Scientist: The target is an HTH hxlR-type domain-containing protein from Bacteroidota: MEHSENDTTMQECPGQLSLLMVRDIMQLLSGRWKMQIVVFLLNNGTTRFMDLQRGVSGISARVLSKDLQELEQSQLVLRKAKDPKLSIVDYELTSNGRDLEPVIKTMAAWGTNYFNK

The starting nanobody, numbered sequentially rather than by an antibody scheme, is: EVQLLESGGGEVQPGGSLRLSCAASGFTVGNGDMSWYRQAPGKQREWVSTILWDGSTYYAESVKGRFTISRDNAKNTLYLQMSSLRAEDTAVYYCAKQPAFIEDPSESDAVYWGQGTLVTVKP

This is the structural model for those sequences.
């Protein structure tokens, strides 16, 4: 009875839609640093650029700036100009970005098992 | 912006019950690890309970069997059901969002905190 109203196209194309979604996810979080930036912001909340660079060990300012711009364009990170006169800029996750937490935790759990044998 | 807003505190007789609520915005409650803490007058803030993103629950020994942590993802709300309340439970209760990777809730610094709600158990 309750099943009949839920007739969407998504329920009838699982395989091809799933492959496209995996590709889109990979493009969204591509590169060495974006996942690490997201994890740092999950653990620390709103963070200034220089503190984020210090916290994501090994990232250059140029790469951090590029990756933050891409994360902002993807609506995962919000850039907040706290004081434009002092060039103080904060970054934080959006709600969409924060909803990655269980995805990242599941990946970490898998990796713990995989790499520890 | 993340906000955590506690409610449900008040005065209660010993042996009574209260249900605390924490309305969350800016993230989905069920996607993170959520805790309750409390601070009695003149004491350090202490951990009370945690619910993990996978639904696992943990309690401080002092509240086991009397308090129940839960959540309602549709309302984006965390709860603490308190029963068999004692004078020692008098405190300001805080809702907290834990970091993504915690090993010991009693040792963790939470990322976001509520403003607290006062629970008073009358003598």
């Amino acid at each position: 009875m309750e099943h009949s109203e839920n007739d969407t196209t998504m329920q009838e194309c699982p395989g091809q839609l799933s492959l496209l979604m995996v590709r889109d996810i990979m493009q969204l979080l591509s590169g060495r640093w974006k996942m690490q930036i997201v994890v740092f912001l999950l653990n620390n909340g709103t963070t200034r650029f220089m503190d984020l660079q210090r916290g994501v060990s090994g990232i250059s300012a140029r790469v951090l700036s590029k990756d933050l711009q891409e994360l902002e364009q993807s609506q995962l990170v919000l850039r907040k100009a706290k004081d434009p006169k002092l060039s103080i800029v904060d970054y934080e996750l959006t709600s969409n970005g924060r909803d990655l937490e269980p995805v990242i935790k599941t990946m970490a759990a898998w990796g713990t098992n995989y790499f520890n044998k | 912006e993340v906000q955590l807003l506690e409610s449900g505190g008040g005065e209660v007789q010993p042996g009574g019950s209260l249900r605390l609520s924490c309305a969350a915005s800016g993230f989905t409650v069920g996607n993170g690890d959520m805790s309750w803490y409390r601070q009695a007058p003149g004491k350090q803030r202490e951990w009370v309970s945690t619910i993990l993103w996978d639904g696992s629950t943990y309690y401080a020994e002092s509240v086991k069997g009397r308090f129940t942590i839960s959540r309602d993802n549709a309302k984006n709300t965390l709860y603490l059901q308190m029963s068999s309340l004692r004078a020692e439970d008098t405190a300001v209760y805080y809702c907290a969002k834990q970091p993504a990777f915690i090993e010991d809730p009693s040792e963790s610094d939470a990322v976001y905190w509520g403003q607290g709600t006062l629970v008073t158990v009358k003598p």

Colleague: Every structure and outcome here is a computed prediction, with no measurement behind it.

Scientist: Is a mutant with asparagine in place of the binder's Tyr112 a weaker or stronger partner?

Colleague: Weaker, by prediction. This CDR3 tyrosine only grazes the target's Gly45 and Thr46, yet the mutant cannot be placed reliably. The ring may matter more than its light contact suggests.

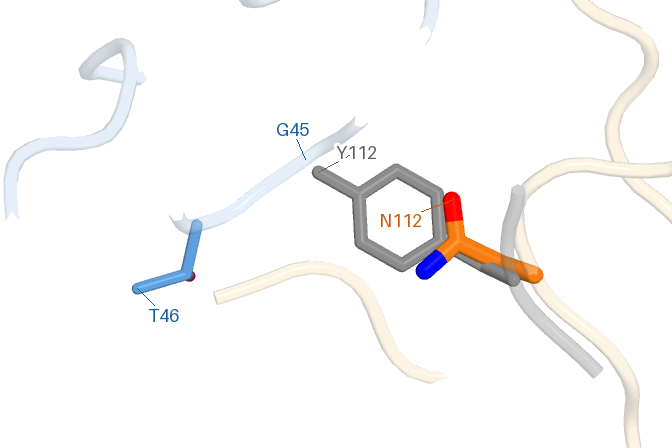
Asparagine (orange) replaces binder Tyr112 (gray) near target Gly45 and Thr46 (blue). Only one of the repeated predictions is pictured each time, with dashes for its possible hydrogen bonds; some don't hold up in repeat predictions, and the text doesn't count them.

Scientist: Will the target be bound less tightly with tryptophan in place of Phe101 and lysine in place of Tyr112, both in CDR3?

Colleague: Yes, less tightly, as modelled. Phe101 rests against the target's helical residues Val39, Ile104, Lys105 and Ala108, while the mutant's position is uncertain. Tryptophan may be too large there, or the ring at 112 may be missed.

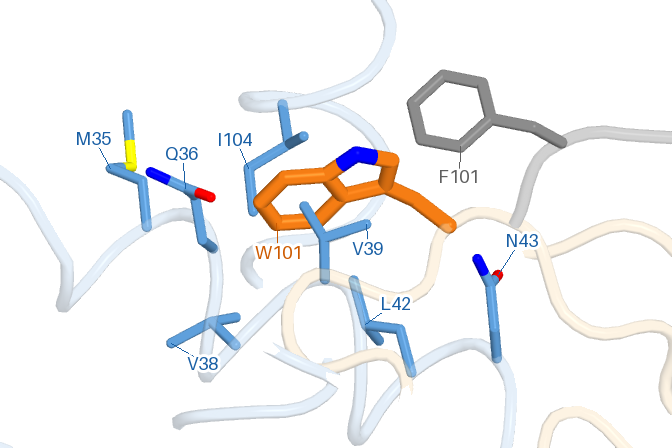
Tryptophan replaces binder Phe101, overlaid on the parent's pose near target Val39, Leu42 and Ile104.

Scientist: Would leucine in place of Ala100 and phenylalanine in place of Val111, again in CDR3, hurt the binder's grip?

Colleague: Yes, they are expected to weaken it. Ala100 sits against target Leu42 and Glu101, its backbone hydrogen-bonded to Asn43 and Lys105, and Val111 meets target Asn43 and Asn44. No dependable arrangement emerges for the mutant. Either larger side chain could cause crowding.

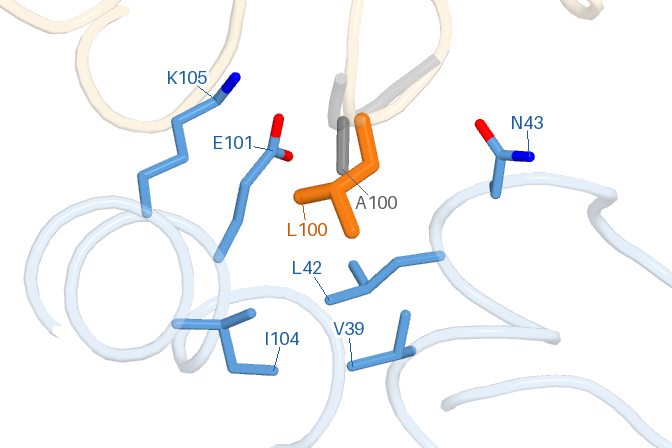
Leucine replaces binder Ala100 among target Leu42, Asn43, Glu101 and Lys105.

Scientist: Is arginine in place of CDR3's Pro99 harmful or helpful to the complex?

Colleague: Harmful, the prediction says, so the starting design remains the parent. Proline leans on target Asn43, and arginine's contacts are unresolved. Proline restricts the backbone, so it may help hold this loop in shape.

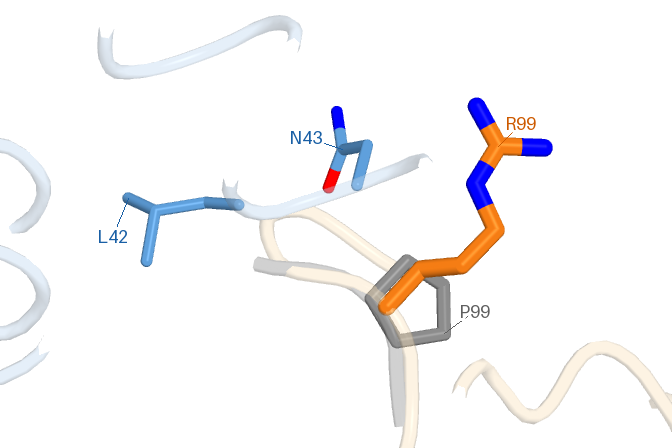
Arginine replaces binder Pro99 beside target Leu42 and Asn43.

Scientist: Are tyrosine in place of CDR1's Gly26 and valine in place of CDR3's Ala100 together enhancing, neutral or detrimental?

Colleague: Enhancing for predicted affinity, and this becomes the parent. Tyr26 keeps glycine's backbone hydrogen bond to target Arg98. Val100 keeps alanine's contacts and adds packing against target Val39, Asn43 and Lys105, so it may fill spare room, though neither swap is tested alone. Elsewhere, binder Phe27 leaves target Arg98, binder Thr28 loses its hydrogen bond to target Asp99, and binder Asp33 no longer lies near the like charge of target Glu101.

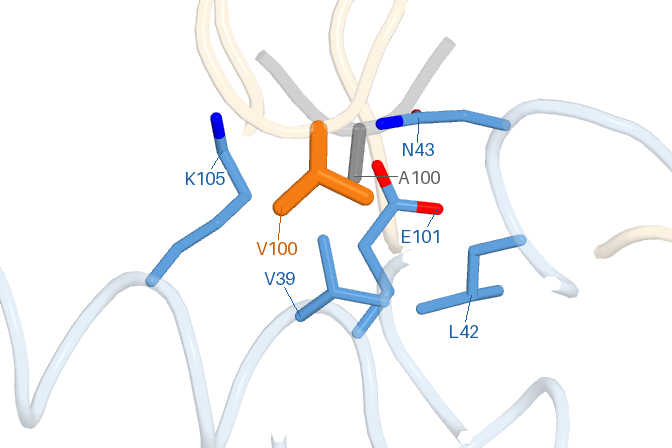
Valine replaces binder Ala100 among target Val39, Leu42, Asn43, Glu101 and Lys105.

Scientist: What is expected from arginine in place of Tyr26 and aspartate in place of Gly32, both in CDR1?

Colleague: Binding is likely to be greatly impaired, and no clear binding mode appears. In the parent, Tyr26 bonds through its backbone to target Arg98, and Gly32 brushes target Glu101. Aspartate might repel that glutamate, but arginine could also contribute.

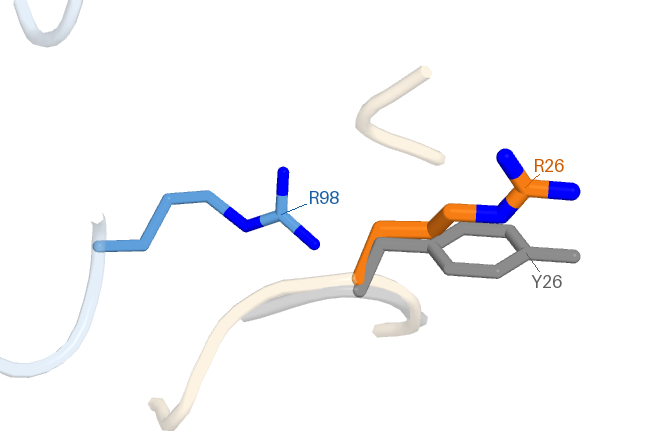
Arginine replaces binder Tyr26, overlaid on the parent's pose near target Arg98.

Scientist: Does leucine in place of CDR1's Asn31 make a weaker or stronger partner?

Colleague: Much weaker, as computed. Asparagine hydrogen-bonds to target Asp99 and lies against Pro102. Leucine is similar in size but its side chain cannot make that bond, which may be why the mutant finds no convincing fit.

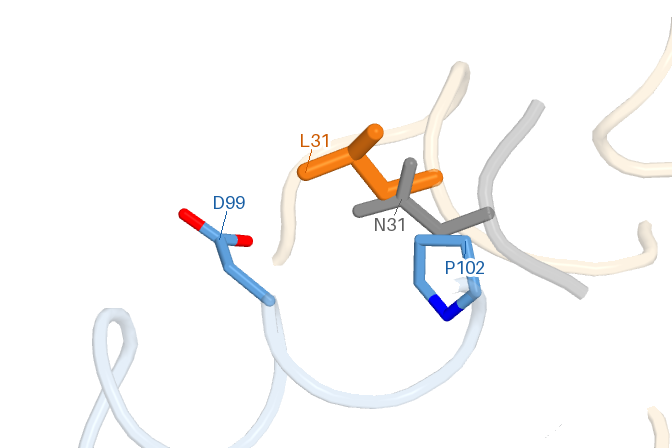
Leucine replaces binder Asn31 beside target Asp99 and Pro102.

Scientist: Will the target be held less tightly with asparagine in place of Pro99 and tyrosine in place of Phe101 in CDR3?

Colleague: Yes, far less tightly, by prediction. In this parent Pro99 skims target Asn43 and Glu101, and Phe101 presses on target Lys105 and Ala108. The mutant's contacts are uncertain. A looser loop or a hydroxyl in a greasy patch could be responsible.

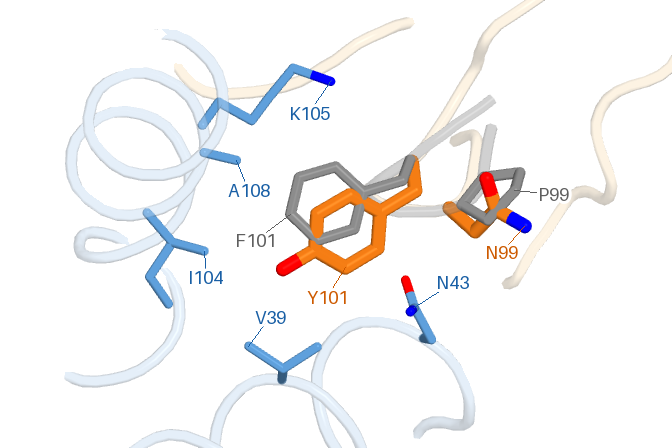
Asparagine and tyrosine replace binder Pro99 and Phe101 near target Asn43, Lys105 and Ala108.

Scientist: Would asparagine in place of CDR1's Thr28 hurt the grip?

Colleague: No, modelled binding holds about steady, and the parent stays. Threonine makes only glancing contact with target Asp99, whereas asparagine hydrogen-bonds to it. That bond may do little more than replace one to water.

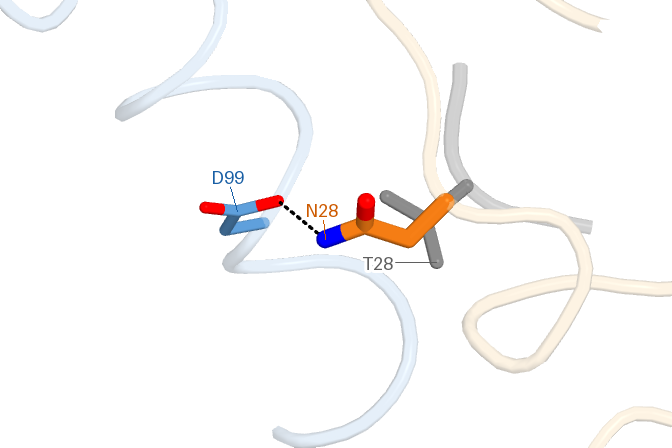
Asparagine replaces binder Thr28 beside target Asp99.

Scientist: Are alanine in place of the binder's Gly32 and phenylalanine in place of its Tyr112 harmful or helpful?

Colleague: Helpful, in the prediction, and both carry forward. Ala32, like glycine, just reaches target Glu101. Phe112 settles against target Gly45, which tyrosine only grazes. Binder Glu1 also gains contact with Gly45, and binder Phe101 with target Ile104. Dropping the hydroxyl may seat the ring better, or alanine may stiffen CDR1; the effects cannot be separated.

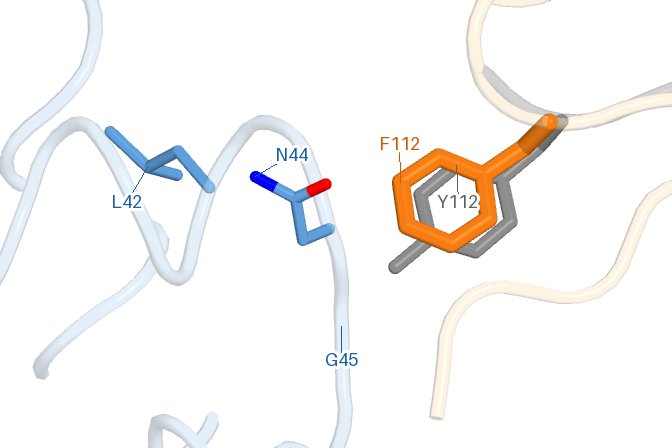
Phenylalanine replaces binder Tyr112 near target Leu42, Asn44 and Gly45.

Scientist: How would you classify tyrosine in place of Val100 with asparagine in place of Phe112, in CDR3?

Colleague: Strongly detrimental to predicted affinity. Val100 nestles among target Val39, Leu42, Glu101 and Lys105, and Phe112 covers target Gly45, but the mutant has no trustworthy placement. Tyrosine may overfill valine's space, and asparagine at 112 is already unfavorable alone in the starting design.

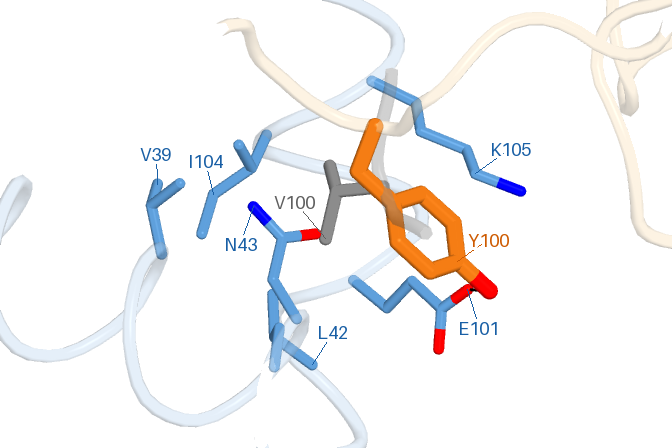
Tyrosine replaces binder Val100 among target Val39, Leu42, Glu101 and Lys105.

Scientist: What is the expected outcome of glutamate in place of the binder's Asp33 and asparagine in place of its Phe112?

Colleague: Binding is likely to fall far below the parent's. Asp33, in CDR1, forms a salt bridge with target Lys105. Glutamate keeps the charge with a longer reach, but the complex is too uncertain to show whether the bridge survives. Losing the ring against target Gly45 could account for the drop by itself.

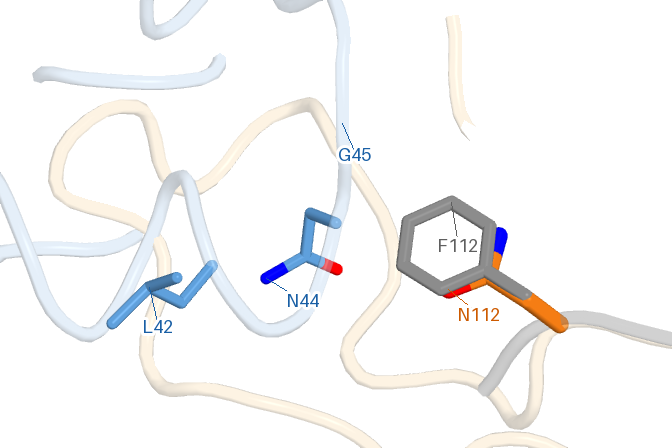
Asparagine replaces binder Phe112, overlaid on the parent's pose near target Leu42, Asn44 and Gly45.

Scientist: Is the binder a weaker or stronger partner with tryptophan in place of its Asn31?

Colleague: Weaker, the model suggests. Asparagine here rests on target Pro102. Tryptophan lies against both Pro102 and Asp99, and binder Thr28 regains its hydrogen bond to that aspartate. These added contacts do not explain the decline.

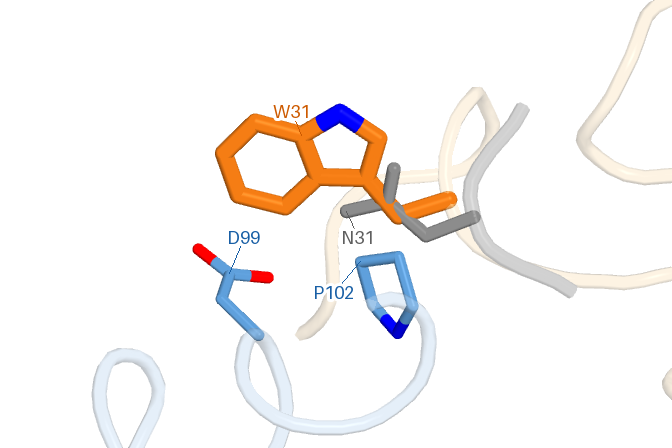
Tryptophan replaces binder Asn31 beside target Asp99 and Pro102.

Scientist: Will binding loosen with methionine in place of CDR3's Gln98?

Colleague: No, it is predicted to be about equally tight, so the parent is kept. Neither residue stays in contact with the target, which probably explains the indifference.

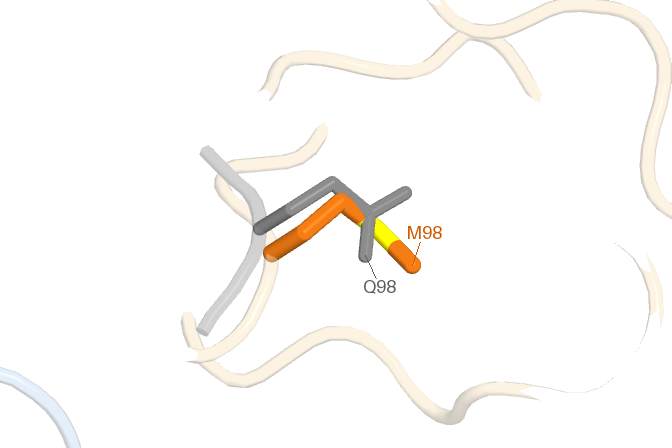
Methionine replaces binder Gln98, with no target residue near enough to draw.

Scientist: Would lysine in place of CDR1's Phe27 hurt the grip?

Colleague: No, it is expected to improve it, and this becomes the parent. Phenylalanine, by now back against target Arg98, gives way to a lysine that forms a salt bridge with neighboring Asp99. Binder Tyr26 trades its backbone bond to Arg98 for packing, and binder Phe112 gains contact with target Asn43. Binder Glu1 leaves target Gly45 and the like-charged Glu92. The new charge pair plausibly drives the gain, though these shifts may help.

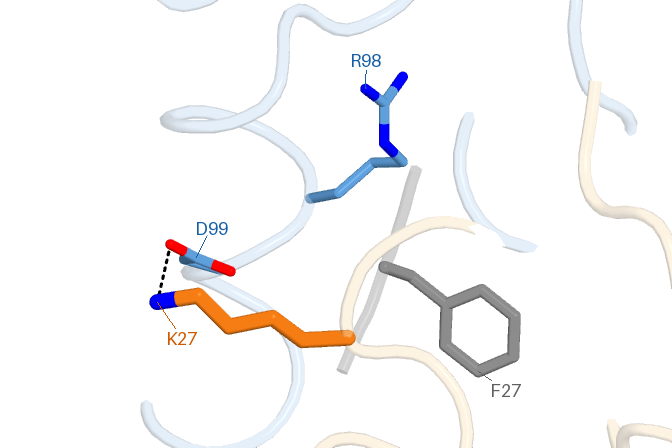
Lysine replaces binder Phe27 beside target Arg98 and Asp99.

Scientist: Are lysine in place of CDR2's Trp53 and asparagine in place of CDR3's Val100 harmful or helpful?

Colleague: Very harmful, as modelled. Trp53 spreads over target Pro102, Lys105 and Ala109 and hydrogen-bonds to Thr106, while Val100 tucks in by target Val39 and Leu42. The mutant's position is unresolved. Both swaps put more polar groups on largely nonpolar surfaces, so either could be costly.

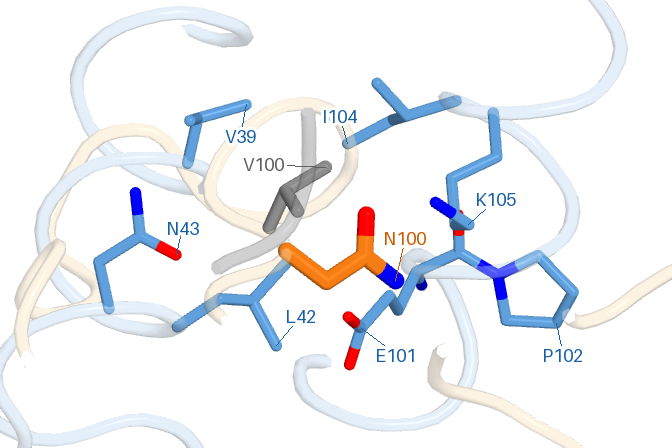
Asparagine replaces binder Val100, overlaid on the parent's pose near target Val39, Leu42, Glu101 and Lys105.

Scientist: Which design comes out best overall?

Colleague: The one carrying Tyr26, Lys27, Ala32, Val100 and Phe112, which is predicted to bind far better than the start, with a confidently modelled interface: EVQLLESGGGEVQPGGSLRLSCAASYKTVGNADMSWYRQAPGKQREWVSTILWDGSTYYAESVKGRFTISRDNAKNTLYLQMSSLRAEDTAVYYCAKQPVFIEDPSESDAVFWGQGTLVTVKP

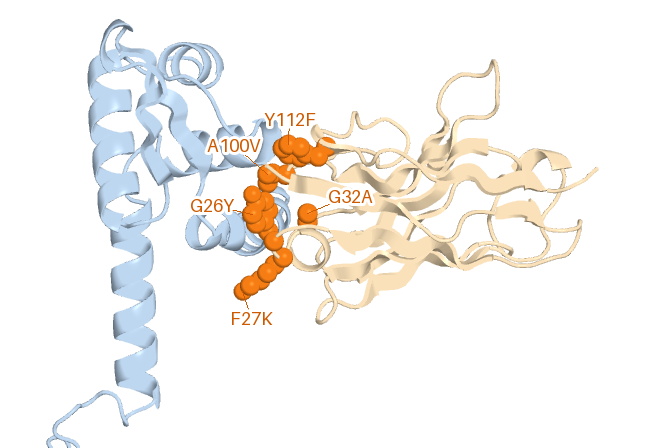
The whole final complex shows the target in pale blue, the binder in pale orange and the changed side chains as orange spheres.

Scientist: So what does this target want from a binder?

Colleague: The predictions favor a well-fitted hydrophobic center on the target's helices. Binder Val100 sits by target Val39 and Leu42, with backbone bonds to Asn43 and Lys105. Binder Phe101 meets target Val39, Ile104 and Ala108, and binder Trp53 covers target Pro102 and Ala109.

Around that center they favor complementary charges: binder Lys27, Lys97 and Asp33 pair with target Asp99, Glu101 and Lys105, respectively. Binder position 31 does better with asparagine, which can hydrogen-bond to target Asp99, than with leucine or tryptophan. Position 112 seems to want an aromatic ring near target Asn43 to Gly45.

The predictions argue against removing that ring or replacing the binder's Pro99. More tentatively, since these swaps come only in pairs, they disfavor large or polar side chains at binder position 100, bigger rings at 101, an acid at 32 and lysine at 53. An extra contact alone does not ensure better predicted binding.